# Mutational analysis of a nanobody designed against a metal-sulfur cluster assembly factor

The target is a metal-sulfur cluster assembly factor.

Target sequence: MQPADIPTALKHRLQRIEDPEMGLSILDLGLIYGFEEKDNAVRLTMTLTSPTCPMGGLITDQVEEALAACFPGKPTEVVVTFDPPWTPERMTDDAF

Starting nanobody: EVQLVESGGGLVQAGGSLRLSCVASGITLENKLTAWYRQPPGNERDWVATILGANTINADSVKGRFTVSRDNAKNTLYLQMNSLEPEDTATYYCWDKRNKIWGQGTLVTVSS

Predicted starting complex, target first:
């Protein structure tokens, strides 16, 4: 369920970021919708389990930190979207 | 053979309550990711709520009105539906993530 082009180093860092409501990593939950590496910038598109998730800011801050660590000196952007909304079908098969 | 069998659907007036059950056989629901979905007439199947262990997540459209729970001794998943609205009219299905198995569905009709 993860975008195929996420660099391995970034995947490893994202795997450690957990959604406290489910106790699963954001990768296992399938929260990452896309990743783009352009000439001057890196953009990661993600979702949350709901628009009203109280831990959304904590999760997105950790994702920003992971991007900064993997791409030092490059502008980074985390875009949060709910289109499409998350469903449990996005969770990885290995999580269960 | 893994089976999920829903029950408890019926006709209820707006503002009313209903509890749906999903009895599992061939799997033990404890510590499994299971969910409720619904399919309104003429529409696609929509996710309603998910349970894994003690953790639950509801779709925003039903937050505060629906509660998912599980009775491990009866191997049964429940959906408690309160403050029902005509828009909740749908066939409700339980779903198991690991086996990708659906129940047959139970129809809930909410009248005004």
């Amino acid at each position: 369920m993860q975008p195929a082009d996420i660099p391995t180093a970034l995947k490893h860092r994202l795997q450690r970021i957990e959604d406290p409501e489910m106790g699963l990593s954001i990768l296992d939950l399938g929260l990452i919708y896309g990743f783009e590496e352009k000439d001057n910038a890196v953009r990661l598109t993600m979702t949350l389990t709901s628009p009203t998730c109280p831990m959304g800011g904590l999760i997105t801050d950790q994702v920003e930190e992971a991007l900064a660590a993997c791409f030092p000196g490059k502008p980074t952007e985390v875009v949060v979207t709910f289109d499409p909304p998350w469903t449990p079908e996005r969770m990885t098969d290995d999580a269960f | 053979e893994v089976q999920l069998v829903e029950s408890g659907g019926g006709l209820v007036q707006a503002g009313g309550s209903l509890r749906l059950s999903c009895v599992a056989s061939g799997i033990t629901l404890e510590n499994k990711l299971t969910a409720w979905y619904r399919q309104p007439p003429g529409n696609e199947r929509d996710w309603v709520a998910t349970i894994l262990g003690a953790n639950t997540i509801n779709a925003d459209s039903v937050k505060g009105r629906f509660t998912v729970s599980r009775d491990n001794a009866k191997n049964t998943l429940y959906l408690q539906m309160n403050s029902l609205e005509p828009e909740d009219t749908a066939t409700y299905y339980c779903w198991d993530k690991r086996n990708k198995i659906w129940g047959q569905g139970t129809l809930v009709t909410v009248s005004s």

All structures and binding effects described here are computed, not measured.

## Round 1: p.Asn55Leu + p.Ile57Phe + p.Arg98Pro

In the binder, numbered sequentially, CDR2 residue Asn55 contacts target Glu21 and hydrogen-bonds to the Met22 backbone, while Ile57 meets target Met22, Thr49 and Trp86. Arg98, in CDR3, bonds to the backbone of target Phe96.

The combination appears highly detrimental to predicted binding and is discarded. No reliable pose emerges; removing two hydrogen-bonding side chains and enlarging residue 57 could all contribute.

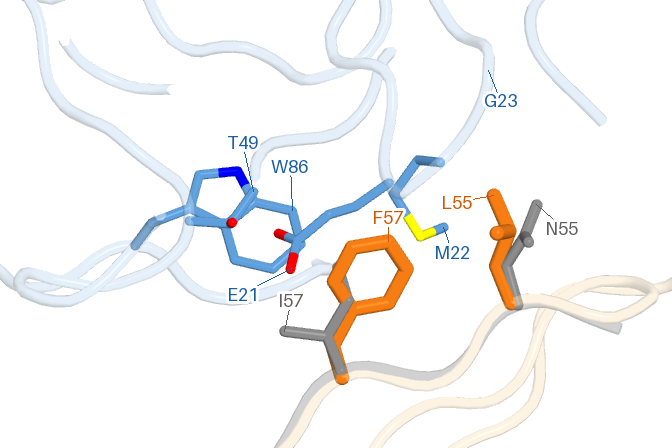
p.Asn55Leu and p.Ile57Phe overlaid on the earlier pose near target Glu21, Met22 and Trp86, with old side chains gray, new ones orange and target residues blue. These views use one predicted model apiece and draw its polar contacts as dashes; the text goes by what most predictions agree on, which may be fewer bonds.

## Round 2: p.Thr50Ile

Binder Thr50, in CDR2, rests against target Pro88.

Incorporating p.Thr50Ile is predicted to boost affinity, and the variant becomes the parent sequence. Isoleucine keeps the contact, probably suiting the nonpolar proline ring better than a hydroxyl does. Binder Tyr37 also reaches target Pro88, and binder Trp47 bonds to the target Trp86 backbone, although binder Ile57 and Asp60 lose contacts.

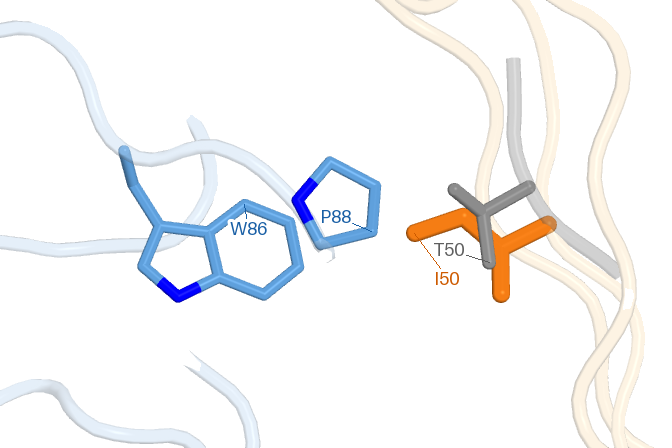
p.Thr50Ile beside target Trp86 and Pro88.

## Round 3: p.Ala54Glu

Binder Ala54, in CDR2, has no persistent target contact.

Swapped into the parent sequence, p.Ala54Glu leaves modelled binding about the same and is not kept. Glutamate likewise finds no partner, which probably explains the indifference.

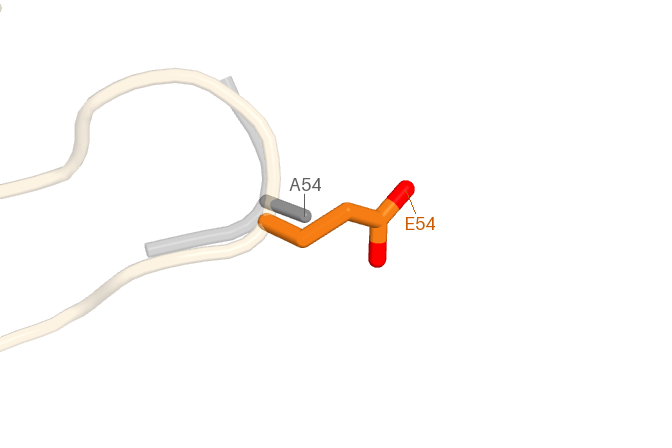
p.Ala54Glu, with no target residue close enough to draw.

## Round 4: p.Lys97His

Binder Lys97, in CDR3, contacts target Met91, bonds to its backbone and forms a salt bridge with target Asp93.

In this model, p.Lys97His leaves the binder worse at binding and is dropped. Shorter and largely uncharged, histidine retains both Met91 interactions but loses the bridge. That loss may matter, or the ring may simply fit poorly.

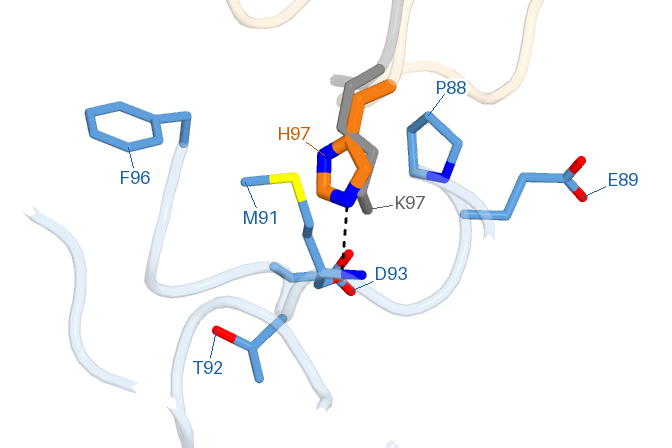
p.Lys97His near target Met91 and Asp93.

## Round 5: p.Leu52Tyr + p.Gly53Arg + p.Ile57Leu

Within CDR2, Leu52 touches target Met22, Leu24 and Phe96, Gly53 has no steady partner, and Ile57 now contacts target Glu21 and Met22.

These mutations are predicted to help binding, and all three enter the parent sequence. Tyr52 lies against target Leu24 and Phe96, Leu57 reaches target Met22, Thr49 and Trp86, and Arg53 remains unengaged. A closer fit to these largely nonpolar surfaces is plausible, but no mutation can be credited individually.

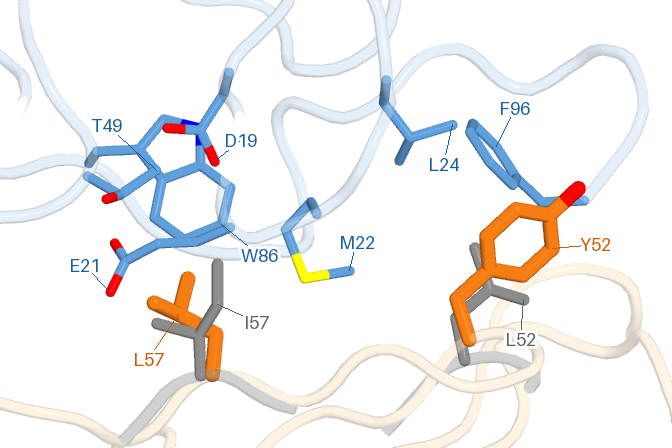
p.Leu52Tyr and p.Ile57Leu among target Met22, Leu24, Thr49, Trp86 and Phe96.

## Round 6: p.Tyr52Phe + p.Leu57Ile + p.Arg98Tyr

Binder Tyr52 and Leu57 hold the contacts just described, while Arg98 here bonds to the backbone of target Asp94.

Once mutated, the binder is expected to grip more loosely, so the parent sequence stands. Phe52 trades target Phe96 for Met22, Ile57 adds target Glu21, and Tyr98 has no lasting contact. A weaker hold on the target's C-terminal end may be responsible.

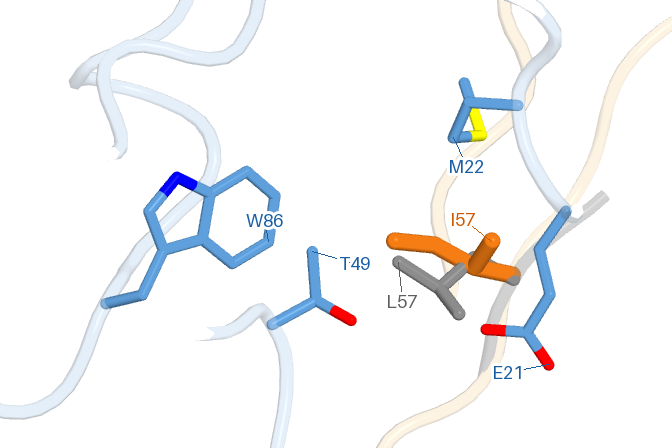
p.Leu57Ile near target Glu21, Met22, Thr49 and Trp86.

## Round 7: p.Asn99Leu

Binder Asn99, in CDR3, does not consistently touch the target.

The mutation appears inconsequential for predicted binding and is not adopted. Leucine also stays clear of the target, so its hydrophobicity presumably adds nothing.

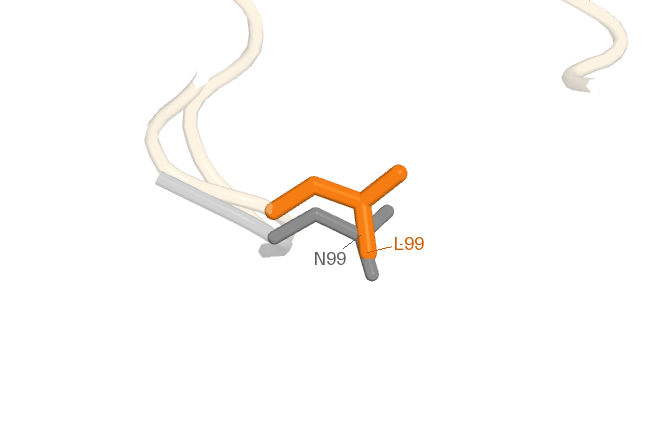
p.Asn99Leu, with no target residue within drawing range.

## Round 8: p.Leu33Glu + p.Tyr52Val + p.Arg98Phe

Binder Leu33, in CDR1, sits against target Met91 and Phe96. Tyr52 meets target Leu24 and Phe96, and Arg98 bonds to the target Asp94 backbone.

Incorporating this set is predicted to reduce affinity, and it is discarded. Glu33 approaches the like-charged target Asp94, Val52 reaches only target Met22, and Phe98 disengages. Repulsion and lost packing around target Phe96 are both plausible causes.

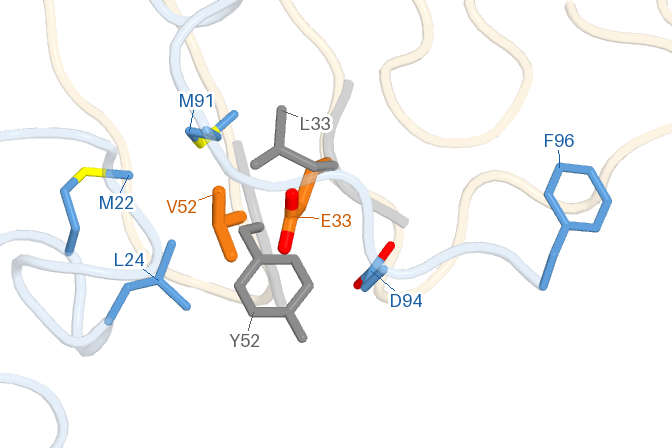
p.Leu33Glu and p.Tyr52Val near target Met22, Asp94 and Phe96.

## Round 9: p.Leu57Tyr + p.Trp95Ala + p.Lys100Arg

Binder Leu57 contacts target Met22, Thr49 and Trp86. In CDR3, Trp95 covers Pro88 and Glu89 in a target helix, and Lys100 pairs with target Asp93.

Introduced into the parent sequence, these mutations severely impair modelled binding and are dropped. The binder cannot be placed with confidence. Losing the broad tryptophan ring or crowding position 57 could be responsible.

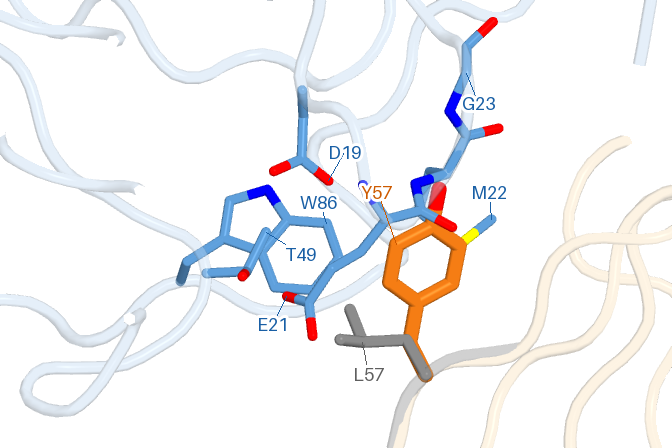
p.Leu57Tyr overlaid on the earlier pose near target Met22, Thr49 and Trp86.

## Round 10: p.Lys32Arg + p.Lys97Ala + p.Asn99Leu

Binder Lys32, in CDR1, and Asn99 lack stable contacts, whereas Lys97 engages target Met91 and Asp93.

In this model, the combination leaves the binder better at binding, and it becomes the parent sequence. None of the new side chains steadily touches the target, but binder Arg98 gains a bond to the target Ala95 backbone, perhaps because CDR3 settles differently. The lysine's salt bridge is thus dispensable here. Although p.Asn99Leu was neutral alone, the cause of the gain remains unresolved.

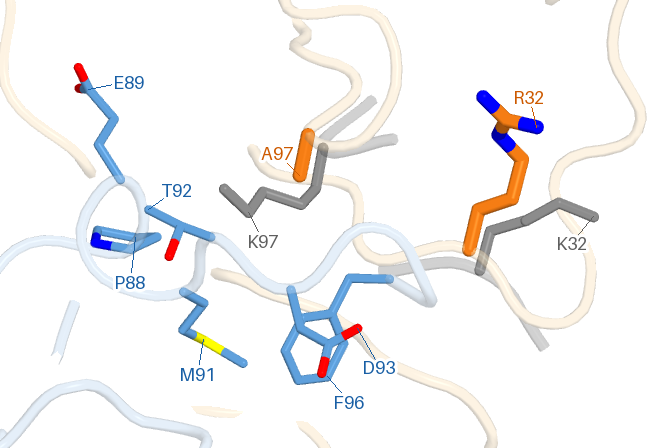
p.Lys32Arg and p.Lys97Ala, with target Met91, Asp93 and Phe96.

## Round 11: p.Tyr52Phe

Binder Tyr52 lies against target Leu24 and Phe96; this mutation removes only its hydroxyl.

The prediction is that p.Tyr52Phe hurts binding greatly, so tyrosine stays. The ring keeps both contacts, while binder Arg98 loses its bond to target Ala95 and binder Lys100 pairs with target Asp93. The hydroxyl may help organize this region, but the contacts do not explain so large an effect.

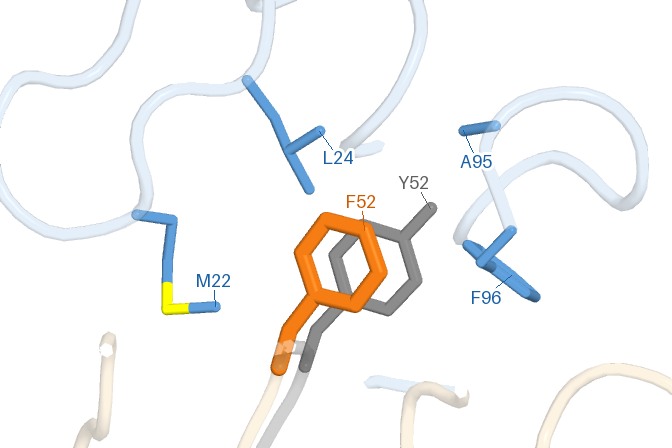
p.Tyr52Phe beside target Leu24, Ala95 and Phe96.

## Round 12: p.Ile50Ala + p.Thr56Tyr + p.Arg98Ile

Binder Ile50 contacts target Met22 and Pro88, and Thr56, in CDR2, grazes target Glu21 and Met22. Arg98 rests against target Phe96 and bonds to the Ala95 and Phe96 backbone.

With these mutations, the binder is expected to grip far more loosely, and none is kept. Ala50 only brushes target Pro88, Tyr56 stays peripheral, and Ile98 touches target Phe96 without hydrogen bonding. Binder Asn55 also loses its backbone bond. Reduced packing and fewer polar anchors probably combine.

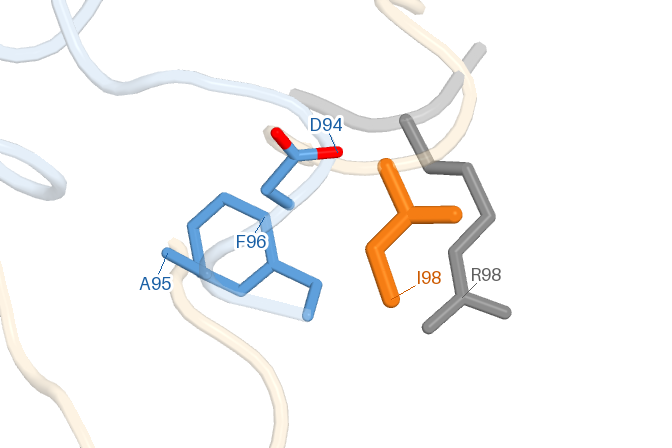
p.Arg98Ile near target Asp94, Ala95 and Phe96.

## Round 13: p.Leu33Ile + p.Leu57Arg + p.Arg98Asn

Binder Leu33 contacts target Met91 and Phe96, Leu57 spans target Glu21, Met22, Thr49 and Trp86, and Arg98 holds target Ala95 and Phe96.

The set appears strongly detrimental to predicted binding and is discarded. Ile33 keeps both partners, but Asn98 scarcely reaches target Phe96. Arg57 forms a salt bridge with target Glu21 and a hydrogen bond with Thr49, which apparently cannot offset the lost nonpolar packing and backbone bonds.

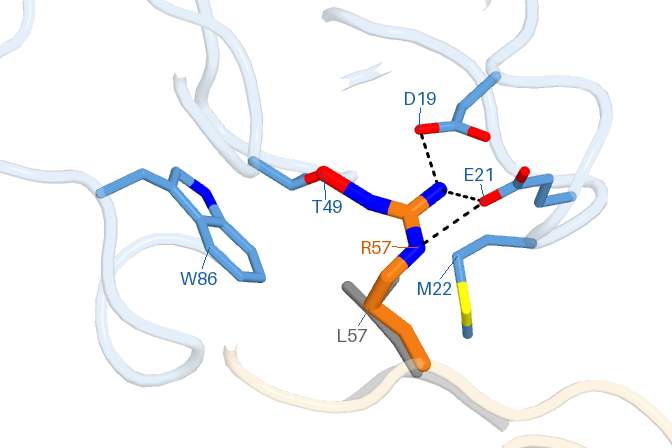
p.Leu57Arg among target Glu21, Met22, Thr49 and Trp86.

## Round 14: p.Leu33Trp

Binder Leu33 lies against target Met91 and Phe96.

Incorporating p.Leu33Trp is predicted to reduce affinity sharply, so leucine remains. Tryptophan adds target Met22, Leu24 and a bond to the Ala95 backbone. However, binder Tyr52 loses both partners and binder Arg98 loses its own Ala95 bond, suggesting that the large ring displaces more useful interactions.

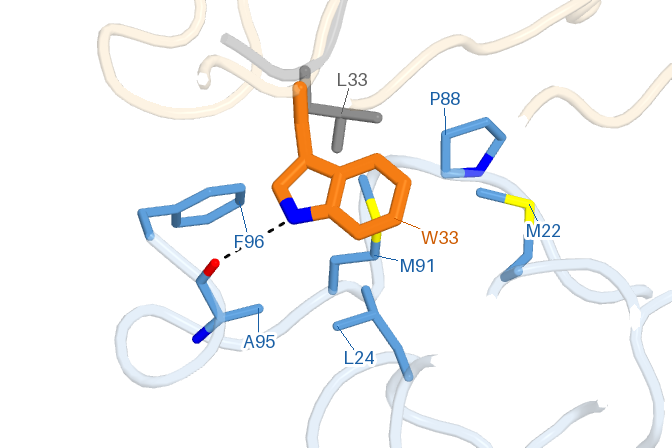
p.Leu33Trp among target Met22, Leu24, Met91, Ala95 and Phe96.

## Round 15: p.Leu33Asp + p.Asn55Tyr + p.Thr56Leu

Binder Leu33 contacts target Met91 and Phe96, Asn55 bonds to the target Met22 backbone, and Thr56 skims target Glu21 and Met22.

Swapped into the parent sequence, these mutations greatly impair computed binding and are dropped. No dependable pose results. A charge against nonpolar residues and removal of the asparagine amide are both possible causes.

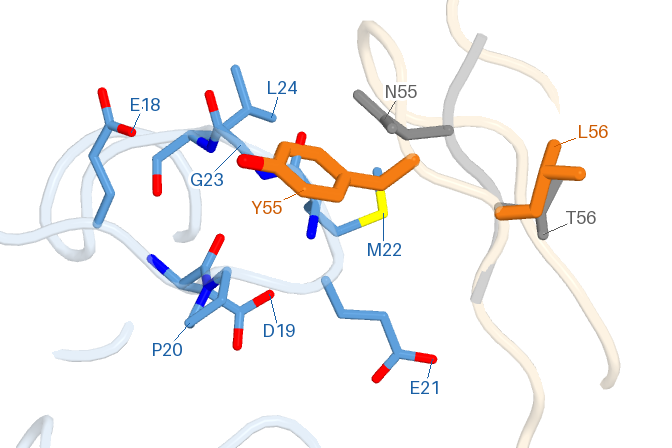
p.Asn55Tyr and p.Thr56Leu overlaid on the earlier pose near target Glu21 and Met22.

## Round 16: p.Tyr52Arg + p.Thr56Asp + p.Arg98Tyr

Binder Tyr52 meets target Leu24 and Phe96, Thr56 lightly touches target Glu21 and Met22, and Arg98 bonds to the target Ala95 and Phe96 backbone.

In this model, the variant is far worse at binding, and the parent sequence stands. Arg52 keeps target Leu24 and bonds to the Ala95 backbone but leaves Phe96. Asp56 remains marginal, and Tyr98 touches target Phe96 without hydrogen bonding. The target's C-terminal end again seems less securely held.

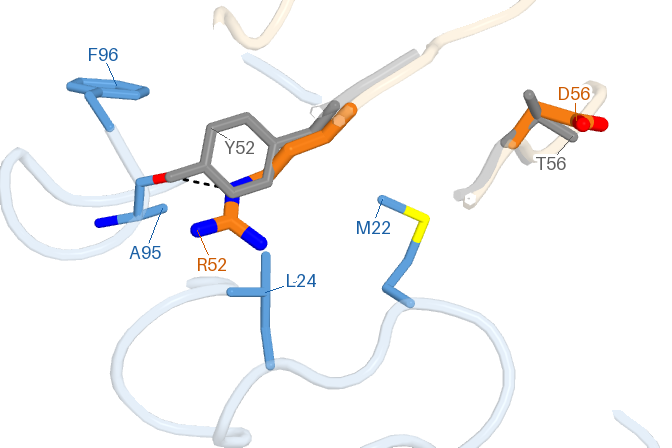
p.Tyr52Arg and p.Thr56Asp near target Met22, Leu24, Ala95 and Phe96.

## The final design and the target's preferences

The best design, from round 10, carries p.Lys32Arg + p.Thr50Ile + p.Leu52Tyr + p.Gly53Arg + p.Ile57Leu + p.Lys97Ala + p.Asn99Leu. Its interface is confidently modelled, and its predicted binding far exceeds that of the starting design.

Final sequence: EVQLVESGGGLVQAGGSLRLSCVASGITLENRLTAWYRQPPGNERDWVAIIYRANTLNADSVKGRFTVSRDNAKNTLYLQMNSLEPEDTATYYCWDARLKIWGQGTLVTVSS

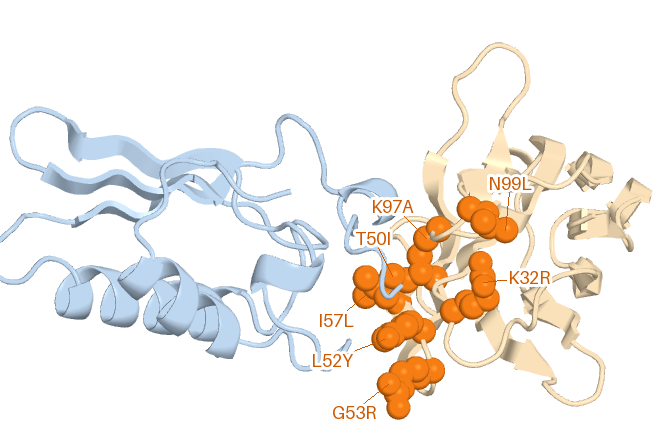
The final complex, with the target pale blue, the binder pale orange and side chains that differ from the start as orange spheres.

The predictions favor moderately sized aliphatic binder residues: Leu33 against target Met91 and Phe96, Ile50 against target Met22 and Pro88, and Leu57 against target Met22, Thr49 and Trp86. Position 52 prefers tyrosine, hydroxyl included, beside target Leu24 and Phe96. Single mutations support the choices at 33, 50 and 52.

Binder Asn55 and Arg98 supply hydrogen bonds to the target backbone, and Trp95 covers the target helix; these seem worth preserving, although they change only in combinations. Framework residues Tyr37, Trp47 and Asp60, never mutated, hydrogen-bond to target Glu89, Trp86 and the Ser50/Thr52 pair, respectively.

Binder positions 54 and 99 tolerate the substitutions tried, and position 97 needs no salt bridge. The predictions disfavor histidine at 97, tryptophan at 33 and, on evidence from combinations, acids at 33 and aromatic or charged side chains at 57.